Interviewer: The target is a putative lipoprotein from Bosea, possibly just one domain of it.

Target sequence: MKTPVLTGFALLAIVLGGCNTVERRQTKMNTSVVAASMAMYTQGSCWAWETPEVSVATPPSHGRVTHALVKRQIHEPGSKCHGQPVEARVSTYTPNPGFRGQDKFSLNYQGIWNDAGARMSMGKEIVVDVQ

Starting binder: QLKYYYPGLYAELSPDGKSARITLRMYGMNEKEVRDLFKKNPELKNLPLKAVKKTKKYITFEVIIKKKDAEKIFKKIAETVAYYFIAEFKELN

Modelled complex:
């Protein structure tokens, strides 16, 4: 027997219009840089069920990407969430030895957006200028 | 058996079909914060919300509504609390 889900999915579909963003980073030859730091939490209460998972959708051509869990503070002046701790998925880009120039890669995030464990995805493109 | 369901917010009809119990579970908020949120909406400010469970993670409320009003009240509650139920991706600097 199927439990009908009323209104909740319609509201959530409207809110879940995901978008791909392009972020630019700079680093020096032979030097790693934090490419992205992603968290997932509710805007109204700052509650987080799970730190987002990350995968590399399109790998960089001239470097490597690694990931780590890091505790951060939310920096959103004017928000109830400002100053509250949150766990982030941090992705670090490391250029191949000696590489200088532009590299590009993309990340896919998957996160839990409600208390039923429903998942949503977001893509992010990173362009790194290695000087 | 009609059952409106959204994680953290759902409604169940009484066996006689004359009323509905609306249940609301709010994470990361205390009772005062939830009641203040409801006070801002004229259609919800007088709802007799009963806090029925409190844990370190969440608080649960219940209210009993006549069947004829239940769908309207449920939709108004859903609109009011959606911002507090839905997590979003946030890039941290």

The structures and binding effects discussed here, however plausible, are computed rather than measured.

Does tryptophan in place of the binder's Tyr5, which grazes target Thr3 and Pro4, improve or worsen predicted binding?

Designer: Neither; it looks neutral. Tryptophan only brushes target Lys2, so its extra bulk probably finds little use.

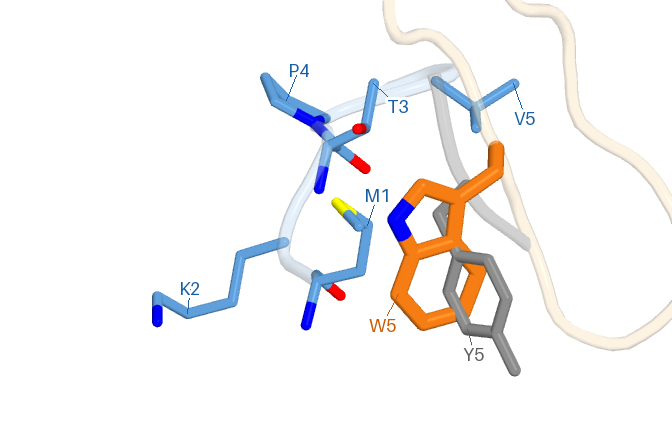
Tryptophan replacing Tyr5 near target Lys2, Thr3 and Pro4, with the old side chain gray, the new orange and target residues blue. Each close-up shows one of several predicted models, with close polar atoms joined by dashes; the discussion ignores those that don't recur across predictions.

Interviewer: Next come phenylalanine in place of Tyr4, isoleucine in place of Tyr5 and threonine in place of Phe85, all replacing residues that barely reach the target. Is predicted binding preserved, improved or reduced?

Designer: Improved, making this the parent. Phe4 forms a backbone hydrogen bond with target Ala10, while Ile5 packs against target Trp113 and hydrogen-bonds to Asn114 through its backbone. Thr85 stays marginal. The added contacts may help, but no single mutation can take credit.

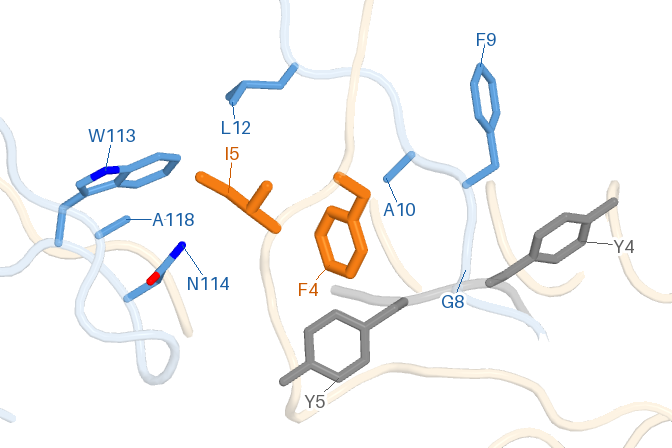
Phenylalanine at 4 and isoleucine at 5 near target Ala10, Trp113 and Asn114, with the old binder overlaid on the new pose.

Interviewer: In the binder's second helix, Phe74 touches target Gly8, and Tyr84 touches target Gly44 and hydrogen-bonds to Ser45. Tighter or looser with methionine in place of Phe74 and phenylalanine in place of Tyr84?

Designer: Much looser, by prediction. No reliable pose emerges, and either mutation could be responsible.

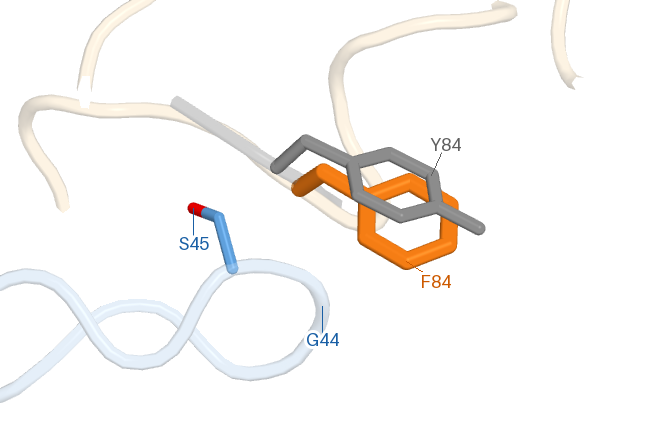
Phenylalanine replacing Tyr84 near target Gly44 and Ser45, overlaid on the parent's pose.

Interviewer: Would histidine in place of Tyr84 alone make a stronger or weaker candidate?

Designer: Far weaker, the predictions suggest. Histidine still touches target Gly44 but loses the Ser45 bond, and binder Ala87 leaves target Thr42. Tyrosine's larger ring may help seat this region.

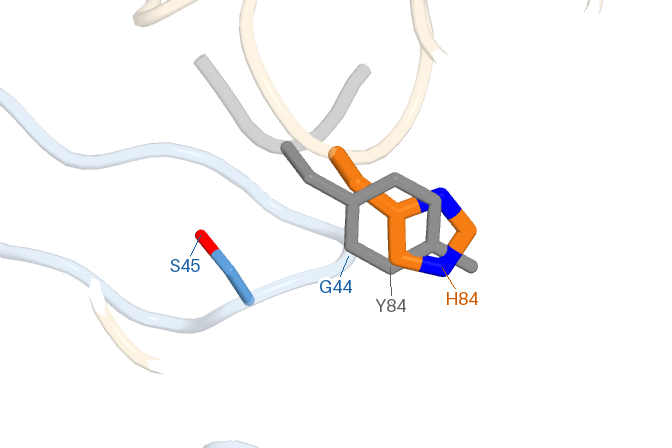
Histidine replacing Tyr84 beside target Gly44 and Ser45.

Interviewer: Binder Phe4 bonds to target Ala10, Phe89 nestles among target Met38, Met40, Tyr109 and Met122, and Glu91 forms salt bridges with target Arg25 and Lys124. Does putting threonine in place of Phe4, tyrosine in place of Phe89 and tryptophan in place of Glu91 help or hurt?

Designer: It hurts predicted binding badly, leaving no dependable pose. A hydroxyl in a greasy pocket and the lost charge are both plausible causes.

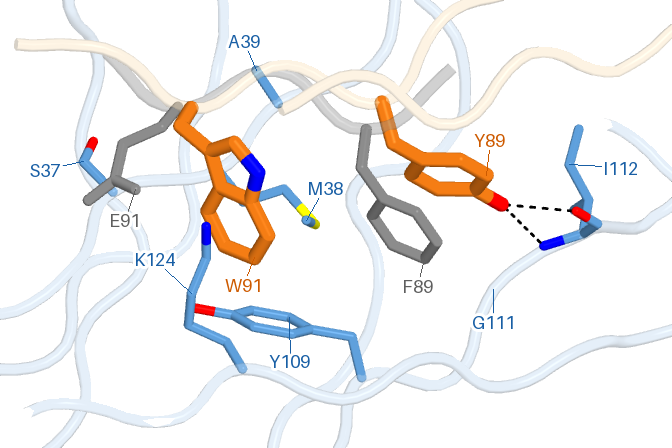
Tyrosine replacing Phe89 and tryptophan replacing Glu91 near target Met38, Tyr109 and Lys124.

Interviewer: Is predicted binding preserved, improved or reduced with tyrosine in place of Ile5, which contacts target Trp113 and Asn114, and lysine in place of Pro42, which has no steady partner?

Designer: Improved, and both carry forward. The restored Tyr5 only skims the target, and Lys42 makes no lasting contact. Binder Pro7 gains target Trp113, but other contacts disappear, so the cause is unclear.

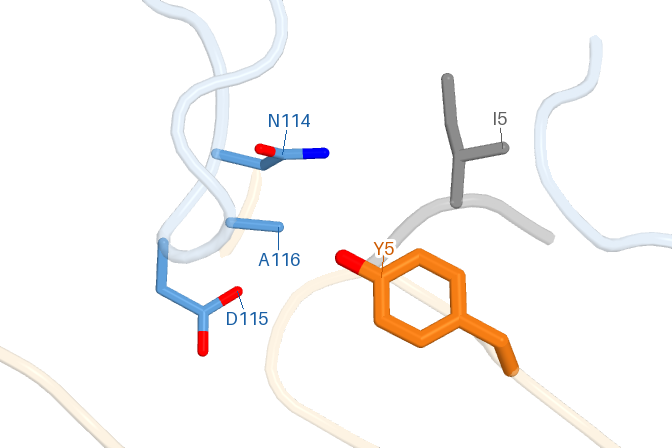
Tyrosine replacing Ile5 near target Asn114, Asp115 and Ala116, with the old binder overlaid on the new pose.

Interviewer: Binder Phe4 now lacks a steady contact, Tyr84 rests on target Gly44, and Glu88 pairs backbones with target Tyr41. Tighter or looser with leucine in place of Phe4, asparagine in place of Tyr84 and aspartate in place of Glu88?

Designer: Much looser, as modelled, although Asn84 hydrogen-bonds to target Ser45 and Asp88 keeps the pairing. That fits a need for tyrosine at 84, without isolating it.

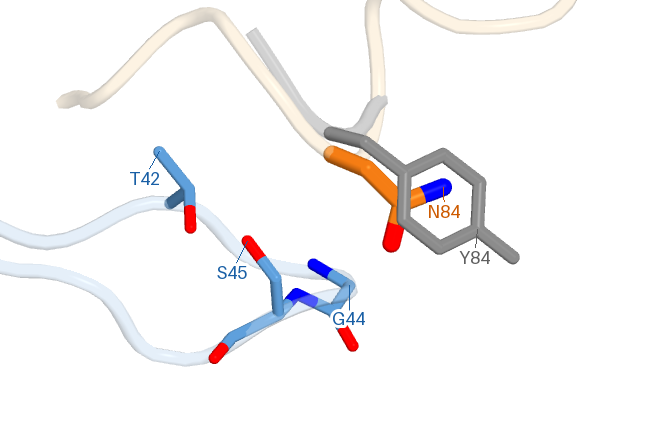
Asparagine replacing Tyr84 near target Thr42, Gly44 and Ser45.

Interviewer: Would asparagine in place of Tyr83, which packs against target Gln43 and Gly44, with aspartate in place of the salt-bridging Glu91, be stronger or weaker?

Designer: Far weaker, by prediction. Asn83 makes backbone bonds but loses the packing. Asp91 keeps target Lys124 and loses Arg25, perhaps because it is too short to reach both.

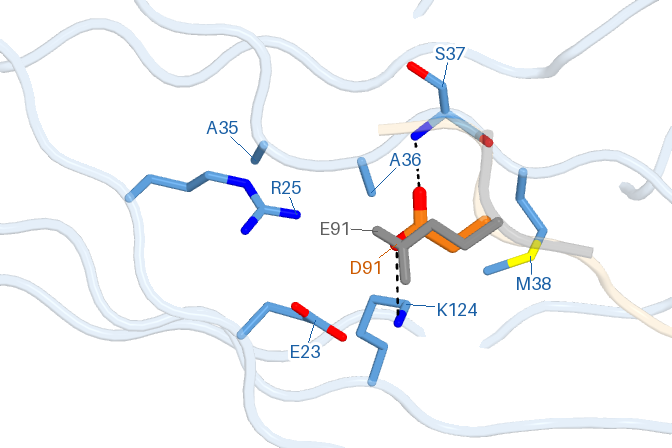
Aspartate replacing Glu91 near target Glu23, Arg25 and Lys124.

Interviewer: Binder Gly8 hydrogen-bonds to target Asp115, and Tyr27 lies against target Trp47 and Trp49. Does isoleucine in place of Gly8, with lysine in place of Tyr27, improve or worsen binding?

Designer: It is predicted to worsen it greatly, with no trustworthy pose. Isoleucine may crowd the loop, and lysine gives up aromatic packing.

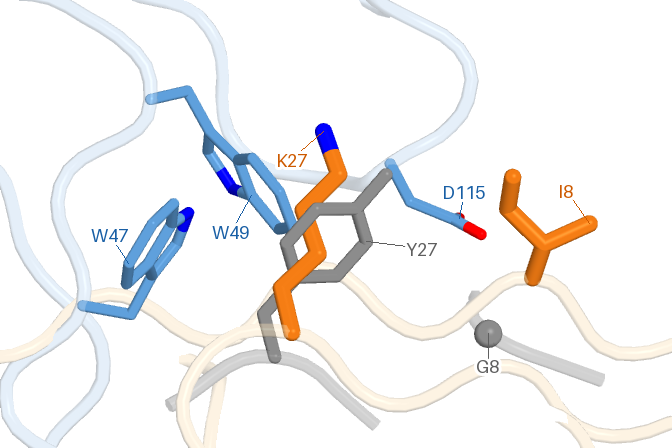
Isoleucine replacing Gly8 and lysine replacing Tyr27 near target Trp47, Trp49 and Asp115, overlaid on the parent's pose.

Interviewer: Binder Ala87 sits among target Met40, Tyr41, Thr42, Trp49 and Trp113. What happens to predicted binding with aspartate in place of Ala87?

Designer: It falls sharply, and no convincing pose remains. This snug, largely nonpolar site probably cannot accommodate a larger, charged side chain.

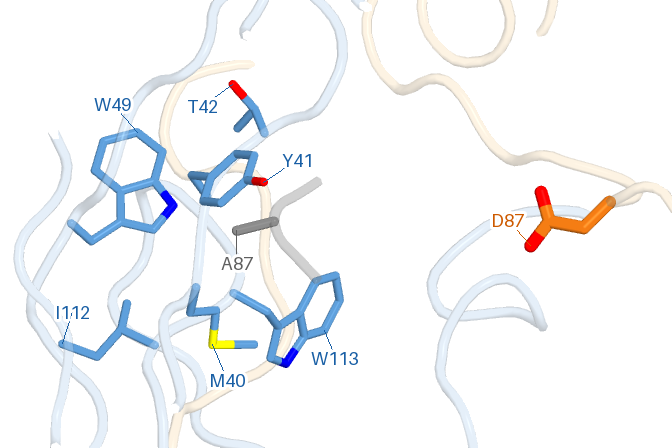
Aspartate replacing Ala87 among target Met40, Trp49 and Trp113, overlaid on the parent's pose.

Interviewer: Tighter or looser with alanine in place of Ile86, which touches target Trp113, and glutamine in place of the salt-bridging Glu91?

Designer: Much looser in the prediction, and the binder shifts. Ala86 trades Trp113 for a backbone bond to target Thr42. Gln91 bonds to target Ser37 but loses both salt bridges, which may outweigh escaping repulsion from target Glu23.

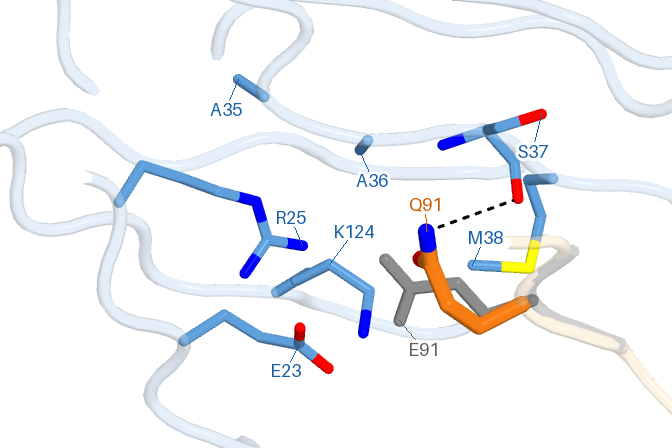
Glutamine replacing Glu91 near target Glu23, Arg25, Ser37 and Lys124.

Interviewer: Take aspartate in place of Tyr6, which grazes target Leu6, Gly8 and Ala10, phenylalanine in place of Tyr27 on the tryptophan pair, and leucine in place of Phe89 in the pocket. Stronger or weaker?

Designer: Far weaker, the model suggests, with a shifted pose. Asp6 meets target Trp49, Phe27 loses target Asp115, and Leu89 loses much of the pocket, including target Met40 and Pro52. Underfilling may contribute.

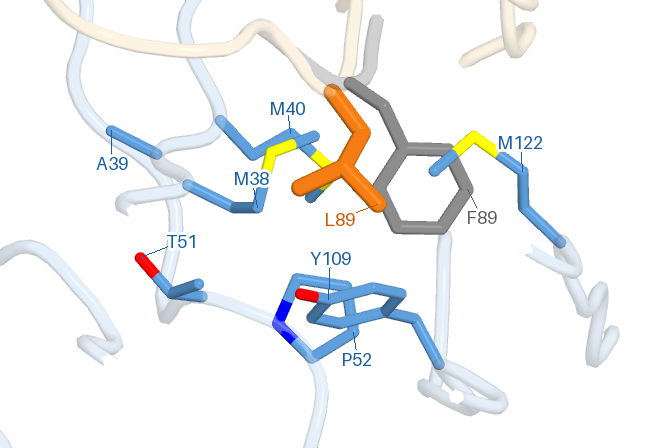
Leucine replacing Phe89 near target Met38, Met40, Pro52, Tyr109 and Met122.

Interviewer: Does arginine in place of Lys75, which packs against target Leu6, improve or worsen predicted binding?

Designer: Neither, so the parent stays. Arginine just brushes target Thr7, suggesting the Leu6 contact matters little.

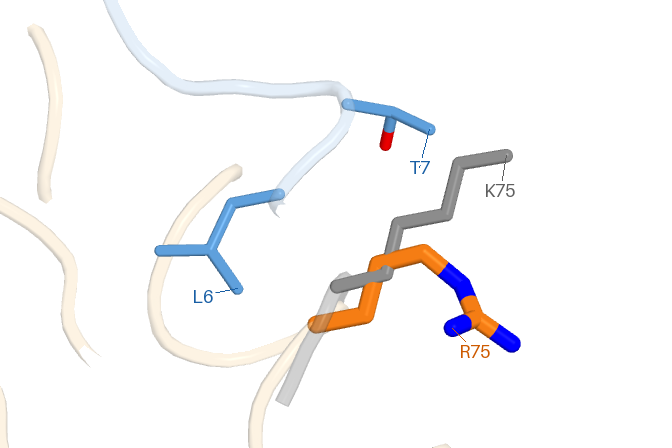
Arginine replacing Lys75 near target Leu6 and Thr7.

Interviewer: Binder Leu92 pairs backbones with target Ser37 and packs against Ala39 and Arg72. Is predicted binding preserved with histidine in place of Leu92?

Designer: It is greatly reduced. Histidine keeps the pairing but trades Arg72 for target Tyr41 and Ile74. The pose shifts, and binder Ala87 loses its backbone bond with target Trp113. The polar ring seems a poor fit.

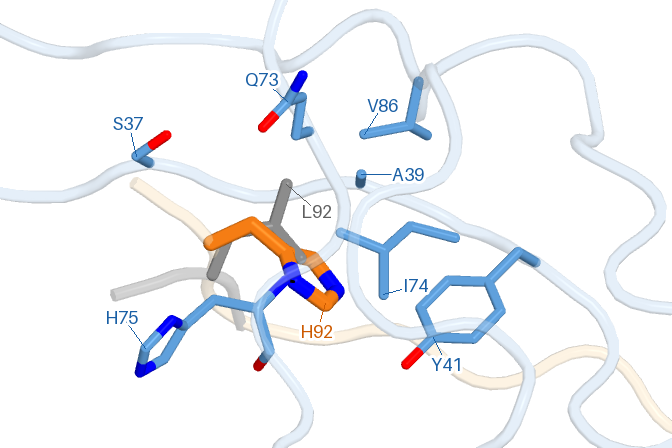
Histidine replacing Leu92 near target Ser37, Ala39, Tyr41 and Ile74.

Interviewer: Tighter or looser with arginine in place of the lightly touching Tyr6 and asparagine in place of Glu71, which has no steady partner?

Designer: Looser, by prediction. Neither new residue holds a contact. Binder Pro7 loses target Trp113, so the effect may be indirect.

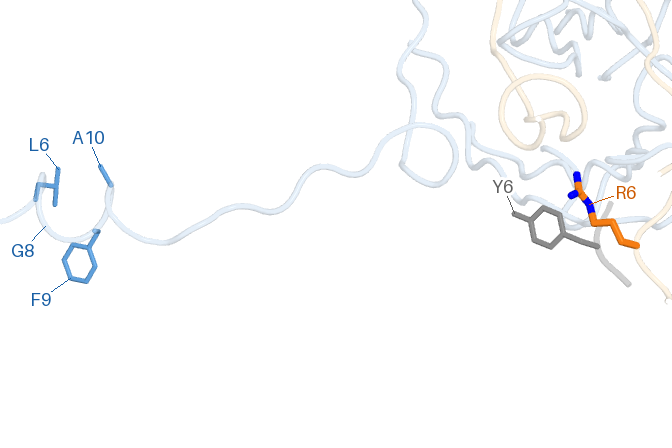
Arginine replacing Tyr6 near target Leu6, Gly8 and Ala10.

Interviewer: Would isoleucine in place of Leu92, against target Ala39 and Arg72, be stronger or weaker?

Designer: It seems equivalent in the predictions, and the parent stays. Isoleucine keeps those contacts and adds target Val86 and Ala88. Either aliphatic side chain apparently suits this spot.

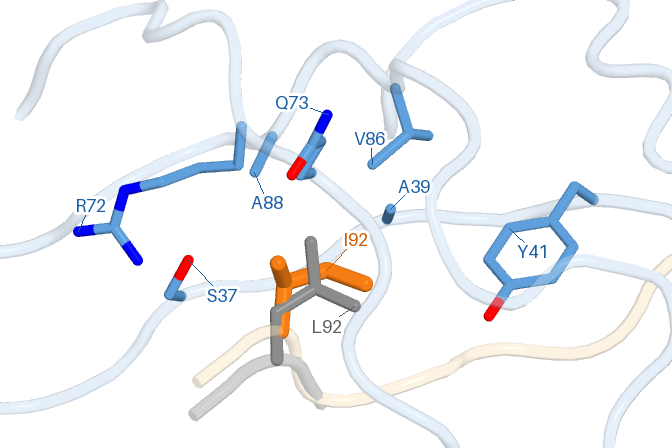
Isoleucine replacing Leu92 near target Ala39, Arg72, Val86 and Ala88.

Interviewer: Does tryptophan in place of the marginal Tyr6, with threonine in place of Gly28, which skims target Ser45 and Trp47, improve or worsen predicted binding?

Designer: It worsens it severely, with no credible pose. Added bulk or the loss of glycine's flexibility could be responsible.

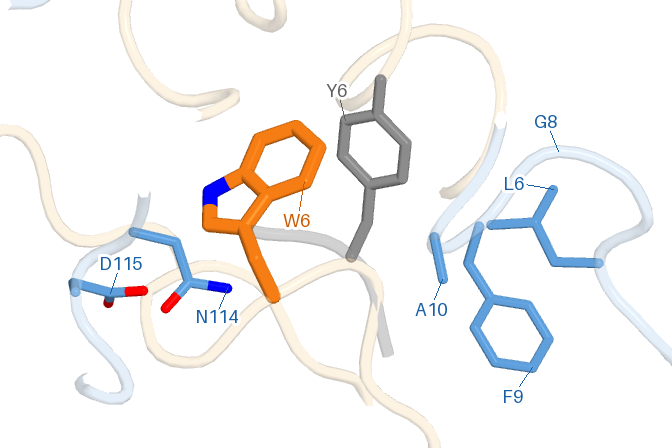
Tryptophan replacing Tyr6 near target Gly8, Ala10 and Asp115, overlaid on the parent's pose.

Interviewer: Is predicted binding preserved, improved or reduced with phenylalanine in place of Tyr6, again grazing target Leu6, Gly8 and Ala10?

Designer: Improved, so it carries forward. Phe6 has no persistent target contact, which leaves the benefit of removing the hydroxyl unexplained.

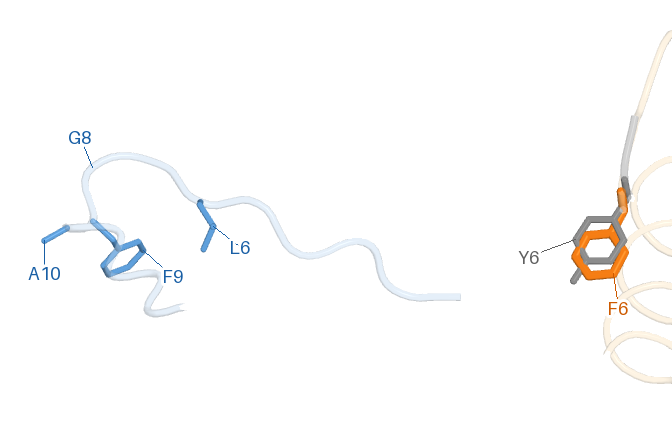
Phenylalanine replacing Tyr6 near target Leu6, Gly8, Phe9 and Ala10.

Interviewer: Which candidate is best overall?

Designer: That last one, predicted to bind far better than the start. It carries Phe4, Phe6, Lys42 and Thr85: QLKFYFPGLYAELSPDGKSARITLRMYGMNEKEVRDLFKKNKELKNLPLKAVKKTKKYITFEVIIKKKDAEKIFKKIAETVAYYTIAEFKELN

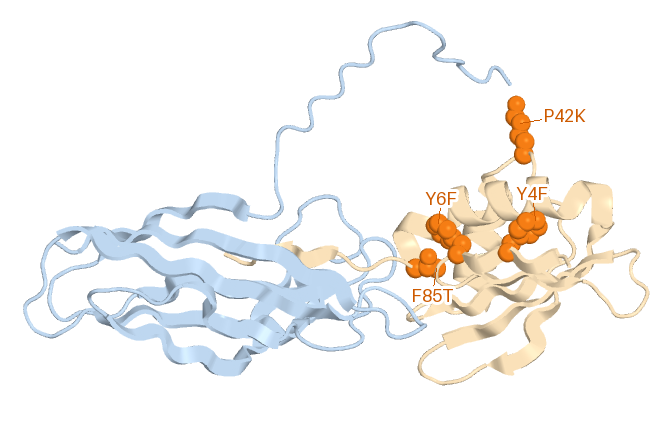
The final complex, with the target pale blue, the binder pale orange and side chains that differ from the start as orange spheres.

Interviewer: What does this target want from a binder?

Designer: The predictions favor a binder strand paired with target Ser37, Ala39 and Tyr41. Along that stretch, they favor a small alanine at binder position 87, phenylalanine filling the pocket at 89, glutamate at 91 reaching target Arg25 and Lys124, and leucine or isoleucine at 92. Binder Tyr83 and Tyr84 cover target Gly44, Tyr27 meets the tryptophan pair, Ile86 touches target Trp113, and Gly8 and Arg25 hold target Asp115.

The clearest things to avoid are aspartate at 87 and histidine at 84 or 92, since the other losses involve combined mutations. The predictions favor keeping this core and varying its fringe, as with phenylalanine at 6, where improvement need not mean more contacts.